# Side-chain edits in a minibinder against a UPF0033 domain-containing protein

The starting design is a helical, 94-residue minibinder that meets its target, a UPF0033 domain-containing protein, through helix 1, helix 4 and its C-terminal residue.

Target sequence, possibly one domain of the protein: MENESGEPDYDQELDTRGLYCPEPLFEVRNLSETLEVGDCFKVIADDPAAEEDLKRWAKRTETKLVEFQKDGEDLIFYFKKMK

Starting binder: SPLSEKEREKMLLFKMLKALYRILILIDRAAARGGGFTPEEQKEYEENSEATTELYGEAAGASEEEKEELREIARNSPLAYLLTMRRKIVDLIL

In silico complex, binder last:
Amino acid sequence: MENESGEPDYDQELDTRGLYCPEPLFEVRNLSETLEVGDCFKVIADDPAAEEDLKRWAKRTETKLVEFQKDGEDLIFYFKKMK
Amino acid sequence: SPLSEKEREKMLLFKMLKALYRILILIDRAAARGGGFTPEEQKEYEENSEATTELYGEAAGASEEEKEELREIARNSPLAYLLTMRRKIVDLIL
């Protein structure tokens, strides 16, 4: 389900802008460990390395990448915890 | 007081990230001046790079040979060391 702006719905938001590799990944992993299966979360990053790191992490953990957007220098990920 | 293994892992990762952040600051300052490290900056760099190598060895179970390879990188190039350790930490926490 999407909100009025066309953005996927999410339960939690994590803003990692200003952090450099590997800190965005560390923060995302820590957040994910507190979530329940089915929870959706939005991650914002501005370190270019975060795109590869978070996509690799999602694949490794079988976390669903619902949507990925680039908005200027901002990288925006919408994840869903599947297990 | 005893820490769980998970709490110990997080503490090691935090300490490594803190040390690498200091190294980044030193590199940025030297670049802004257009020169290398001052003697005080070199000492701080050496302390933080050695701490990071030892912490990585503890967290990853790295051999003494691997740690010495990291020290050689640190001696040759602070930027190469920083980038190497960032990737190694990513691989550790994936």

Binder helix 4 lies against the target's Cys21 and Pro22 loop and nearby helical residues, including Leu25, Phe26, Asp53 and Arg56. Helix 1 reaches target Pro22, Glu23, Phe26 and Glu33. Every structure and binding outcome here is computed, not measured.

Each mutant is built on and compared with the parent sequence, meaning the best design so far. Edits always refer to the binder.

## R86L+D91F+I93D

Binder Arg86 hydrogen-bonds to the target's Cys21 backbone, Asp91 pairs with target Arg56, and Ile93 touches target Leu25, Phe26 and Arg29. Replacing all three is predicted to be severely damaging. No reliable pose emerges. Lost polar bonds and a carboxylate facing a hydrophobic patch are both plausible causes.

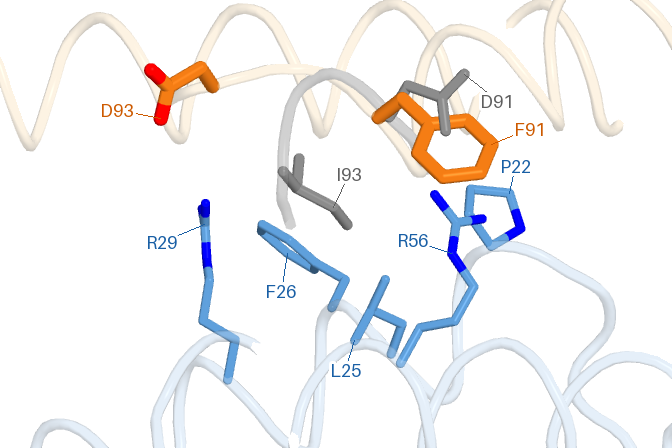
I93D and D91F are overlaid on the parent pose near target Pro22, Leu25, Phe26, Arg29 and Arg56, with old side chains gray, new ones orange and target residues blue. The close-ups each come from a single predicted structure, whose polar contacts are dashed; the discussion ignores those that don't recur across predictions.

## R86V

Besides its hydrogen bond, binder Arg86 rests against target Cys21 and Pro22. With valine, the modelled interface deteriorates sharply. The binder's placement becomes uncertain, probably because a short, nonpolar side chain supplies neither arginine's reach nor its hydrogen-bond donors.

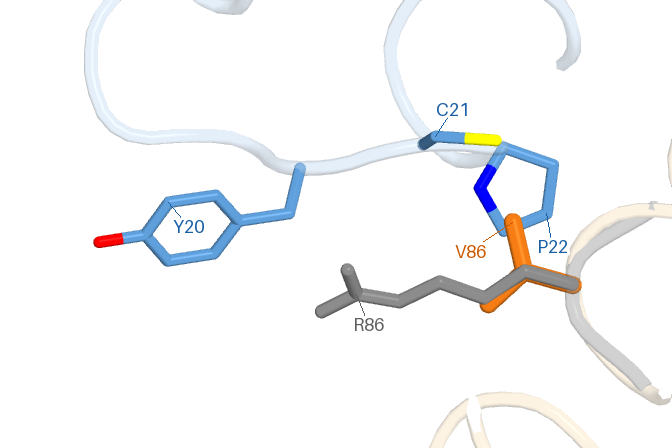
R86V is overlaid on the parent pose beside target Tyr20, Cys21 and Pro22.

## T53I

Thr53, in binder helix 2, makes no consistent contact with the target. Isoleucine is predicted to be tolerated, with no real gain, and is not kept. It also stays off the interface, which likely explains the indifference.

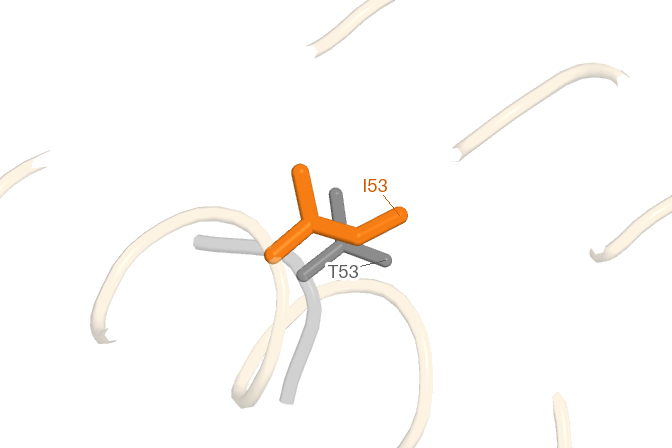
T53I is shown with no target residue near enough to draw.

## L94M

The binder's terminal Leu94 nestles against target Leu25, Arg56 and Trp57. Methionine leaves predicted binding about level, so leucine stays. The new side chain also reaches target Asp53 and Arg60, but binder Val90 loses target Pro22 and Leu25, so gains and losses may cancel.

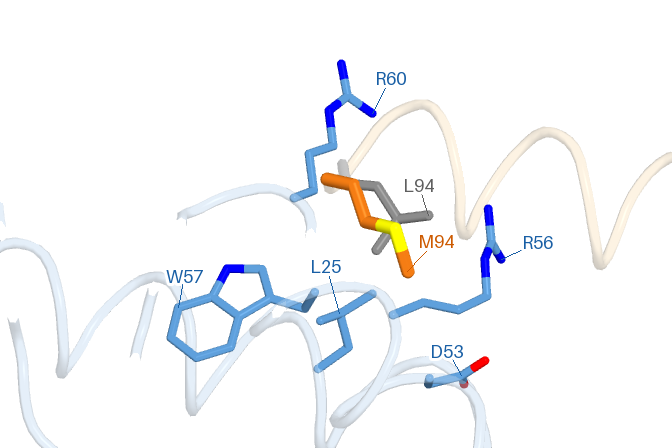
L94M is shown among target Leu25, Asp53, Arg56, Trp57 and Arg60.

## R87Y

Arg87 in binder helix 4 forms a salt bridge with target Asp53 while sitting near the like charge of target Arg56. The tyrosine mutant is predicted to bind worse. It has no dependable pose, but the result suggests that the bridge is worth more than relief from the repulsion.

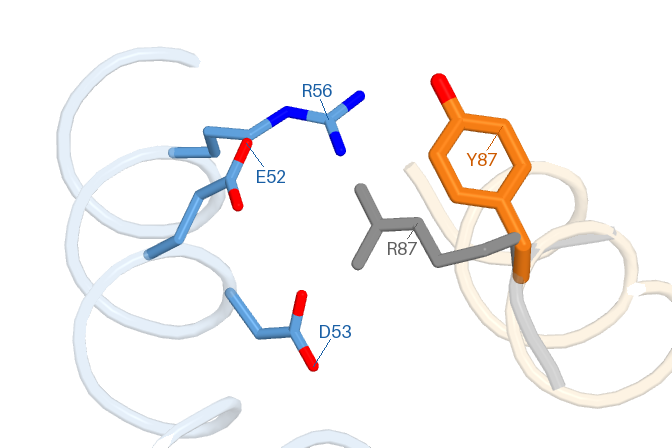
R87Y is overlaid on the parent pose near target Glu52, Asp53 and Arg56.

## L13F+L17I+R86F

In binder helix 1, Leu13 touches target Phe26 and Leu17 touches target Pro22 and Glu23, while Arg86 in helix 4 holds the target loop. Together these edits are predicted to be highly damaging, and the docking is unresolved. Losing Arg86 could suffice, judging by R86V, though the other edits may contribute.

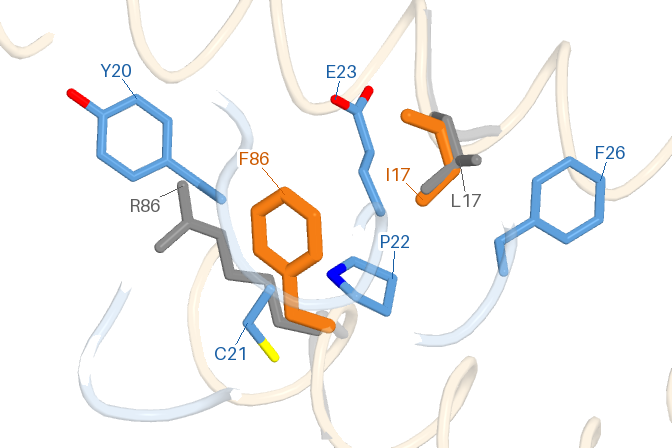
L17I and R86F are overlaid on the parent pose by target Tyr20 through Glu23 and Phe26.

## L17H

This edit puts a polar ring where binder Leu17 meets target Pro22 and Glu23. It is predicted to be tolerated, and the parent sequence stands. Histidine hydrogen-bonds to target Glu23 and the Cys21 backbone and touches Tyr20, but binder Arg86 loses its own bond to that backbone. This looks like an even trade.

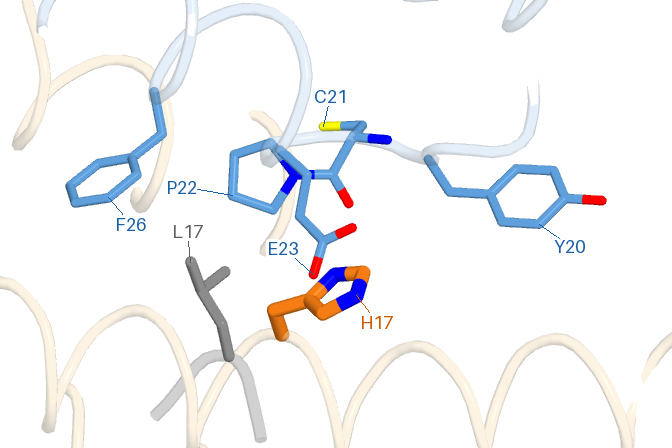
L17H is shown with target Tyr20, Cys21, Pro22, Glu23 and Phe26.

## I93Q

Ile93, at the end of binder helix 4, lies against target Leu25, Phe26 and Arg29, and its backbone hydrogen-bonds to that arginine. The modelled interface deteriorates with glutamine, leaving no trustworthy placement. A polar amide is probably a poor cover for this largely hydrophobic patch.

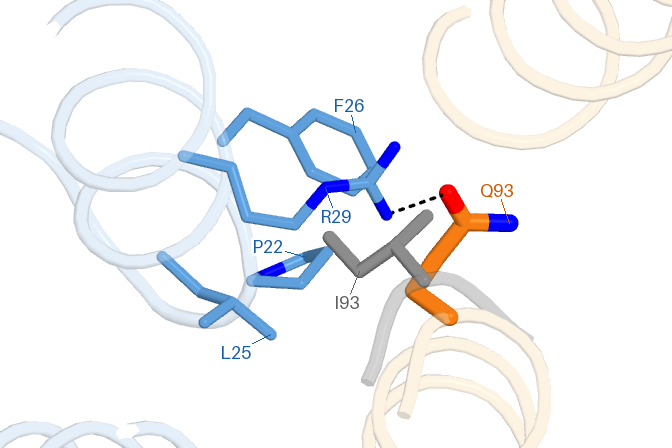
I93Q is shown with target Pro22, Leu25, Phe26 and Arg29.

## V90Y

Val90 in binder helix 4 fits between target Pro22, Leu25 and Asp53. With tyrosine, the design is predicted to bind far worse. Its contacts cannot be assigned reliably, but the ring is likely too large for the space.

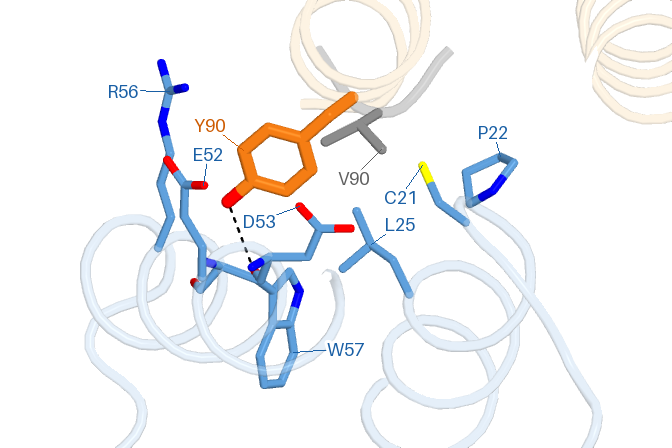
V90Y is shown with target residues including Pro22, Leu25, Asp53 and Trp57.

## L13M+V90F+I93D

Binder Leu13, Val90 and Ile93 collectively cover target Pro22, Leu25 and Phe26. The modelled interface deteriorates greatly when all three change, and no convincing arrangement is found. Bulk at position 90 and polarity at 93 echo V90Y and I93Q, although the blame cannot be divided here.

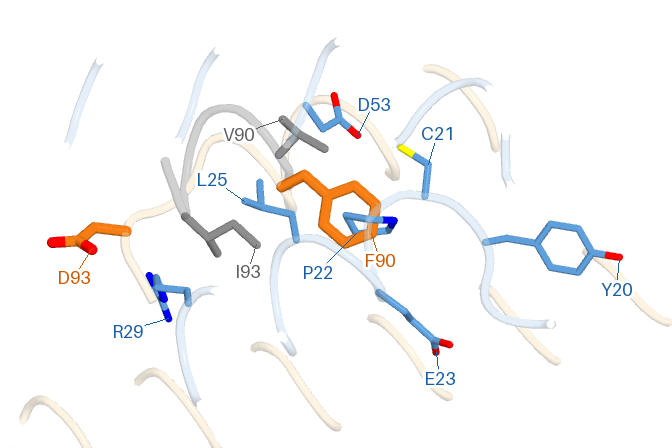
V90F and I93D are overlaid on the parent pose near target residues including Pro22, Leu25, Arg29 and Asp53.

## I89F+V90I+L94Q

Ile89 and Val90 in binder helix 4 both touch target Pro22, and Leu94 meets target Leu25, Arg56 and Trp57. This mutant is predicted to bind much worse. Its pose is uncertain. Crowding around the proline, loss of the hydrophobic terminal side chain, or both could be responsible.

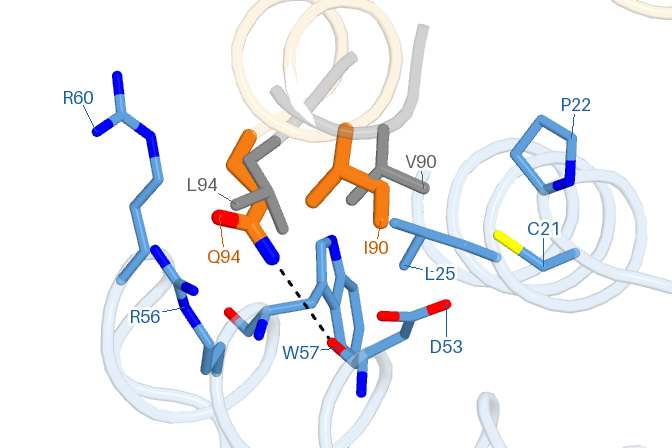
L94Q and V90I are shown with target residues including Pro22, Leu25, Arg56 and Trp57.

## I93V

Valine trims one carbon from binder Ile93 where it meets target Leu25, Phe26 and Arg29. The edit is predicted to be damaging, with no well-defined docking. Taken with I93Q, this suggests that the site needs both hydrophobicity and sufficient length.

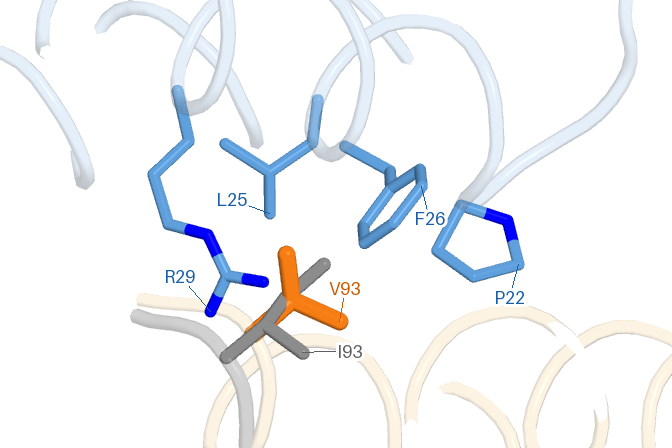
I93V is shown beside target Pro22, Leu25, Phe26 and Arg29.

## L17A

Alanine removes most of binder Leu17, the neighbour of target Pro22 and Glu23. The modelled interface improves, and L17A enters the parent sequence. Ala17 touches only target Glu23. Binder Glu9 now reaches target Phe26, Lys10 pairs with target Glu27, and Phe14 meets target Glu23, although binder Arg86 loses its hydrogen bond. Less bulk may let helix 1 settle more favorably.

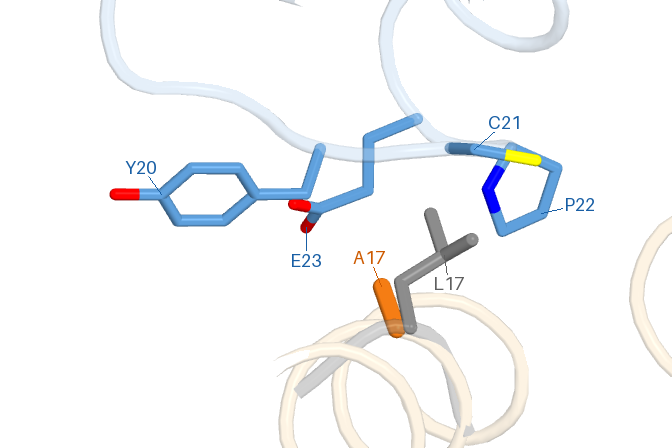
L17A is shown near target Tyr20 through Glu23, with the old binder overlaid on the new pose.

## Y21R+L24H+G36S

In the parent sequence, Tyr21 of binder helix 1 touches target Tyr20, while Leu24 in that helix and Gly36 in a loop make no lasting contact. The combination is predicted to be strongly advantageous, and all three edits carry forward.

Binder Arg21 forms a salt bridge with target Glu23, His24 takes over the contact with target Tyr20, and Ser36 stays off the interface. Binder Arg86 regains its hydrogen bond, and Lys10 switches to target Glu33. Adding a charge pair while keeping the tyrosine covered is a plausible explanation, but no edit is tested alone.

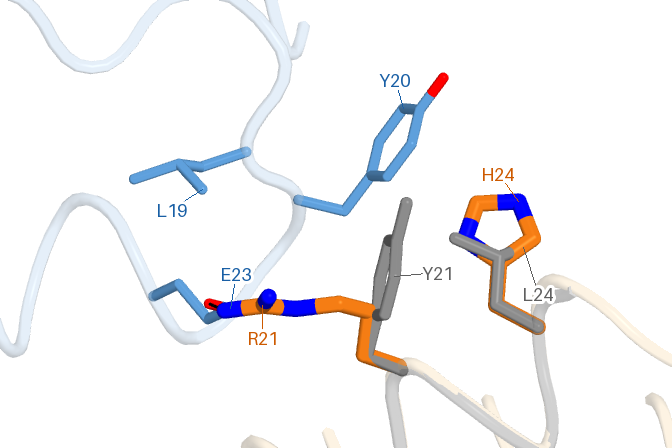
Y21R and L24H are shown near target Leu19, Tyr20 and Glu23, with the old binder overlaid on the new pose.

## K10E

Lys10 in binder helix 1 leans on target Phe26 and pairs with target Glu33. Reversing its charge is predicted to be damaging, so lysine stays. Glu10 keeps the ring contact but faces a like charge, which probably repels it. Binder Ile93 also loses its backbone bond to target Arg29.

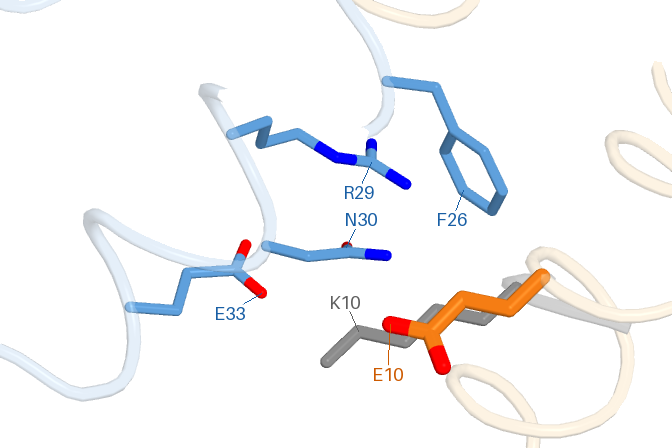
K10E is shown with target Phe26, Arg29, Asn30 and Glu33.

## D91E

Asp91 in binder helix 4 forms a salt bridge with target Arg56. The glutamate mutant is predicted to bind better and becomes the parent sequence. The bridge persists, and the only addition is binder Arg87 approaching the like-charged Arg56, so the contacts do not explain the gain. The longer acid may simply pair with less strain.

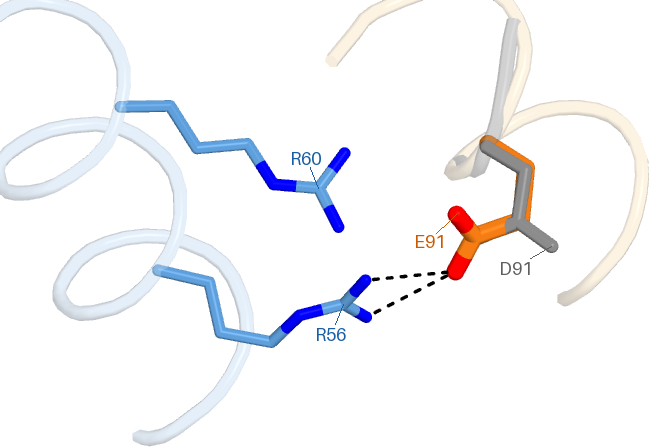
D91E is shown beside target Arg56 and Arg60.

## H24Y+T53I+P78A

Binder His24 touches target Tyr20, whereas Thr53 in helix 2 and Pro78 in helix 4 have no regular target partner. The modelled interface deteriorates, and none of these edits is kept. Binder Tyr24 still meets target Tyr20, and the other two remain out of contact. Target Pro22 exchanges binder Val90 for Ala17 and Ile93, but these shifts offer no clear cause.

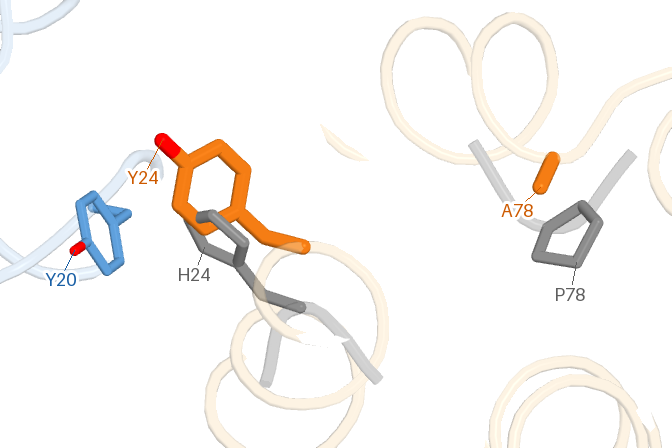
H24Y and P78A are shown with target Tyr20.

## What this target wants from a binder

The best design carries L17A+Y21R+L24H+G36S+D91E. It has a confidently modelled interface and is predicted to bind far better than the start.

Final binder: SPLSEKEREKMLLFKMAKALRRIHILIDRAAARGGSFTPEEQKEYEENSEATTELYGEAAGASEEEKEELREIARNSPLAYLLTMRRKIVELIL

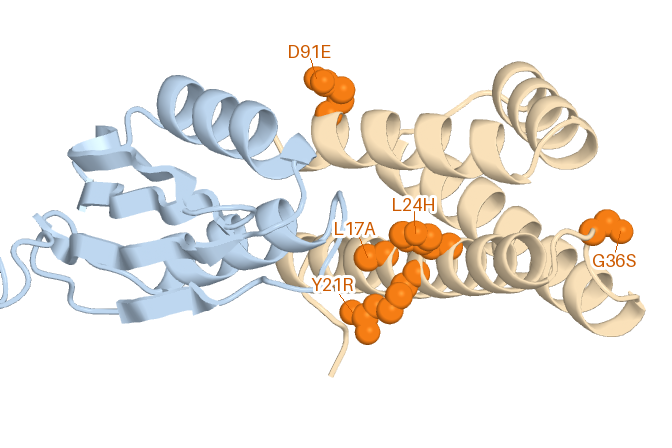
The final complex shows the target in pale blue, the binder in pale orange and the side chains changed from the start as orange spheres.

Around binder helix 4, the predictions favor aliphatic side chains over target Pro22, Leu25, Phe26 and Trp57: Ile89, a compact Val90, a full-length Ile93, and leucine or methionine at 94. Polar anchors flank them, with Arg86 at the target's Cys21 backbone, Arg87 at target Asp53, and Glu91, preferred over aspartate, at target Arg56.

On helix 1, they favor a small residue at 17 and, as part of a combined change, Arg21 and His24 facing target Glu23 and Tyr20. Binder Leu13 and Phe14 cover target Phe26, Lys6 and Lys10 pair with target Glu33, and Glu9 pairs with target Arg29.

The predictions argue against replacing binder Arg86 or Arg87 with hydrophobic or aromatic residues, placing a ring at 90, making 93 shorter or polar, and putting an acid at 10.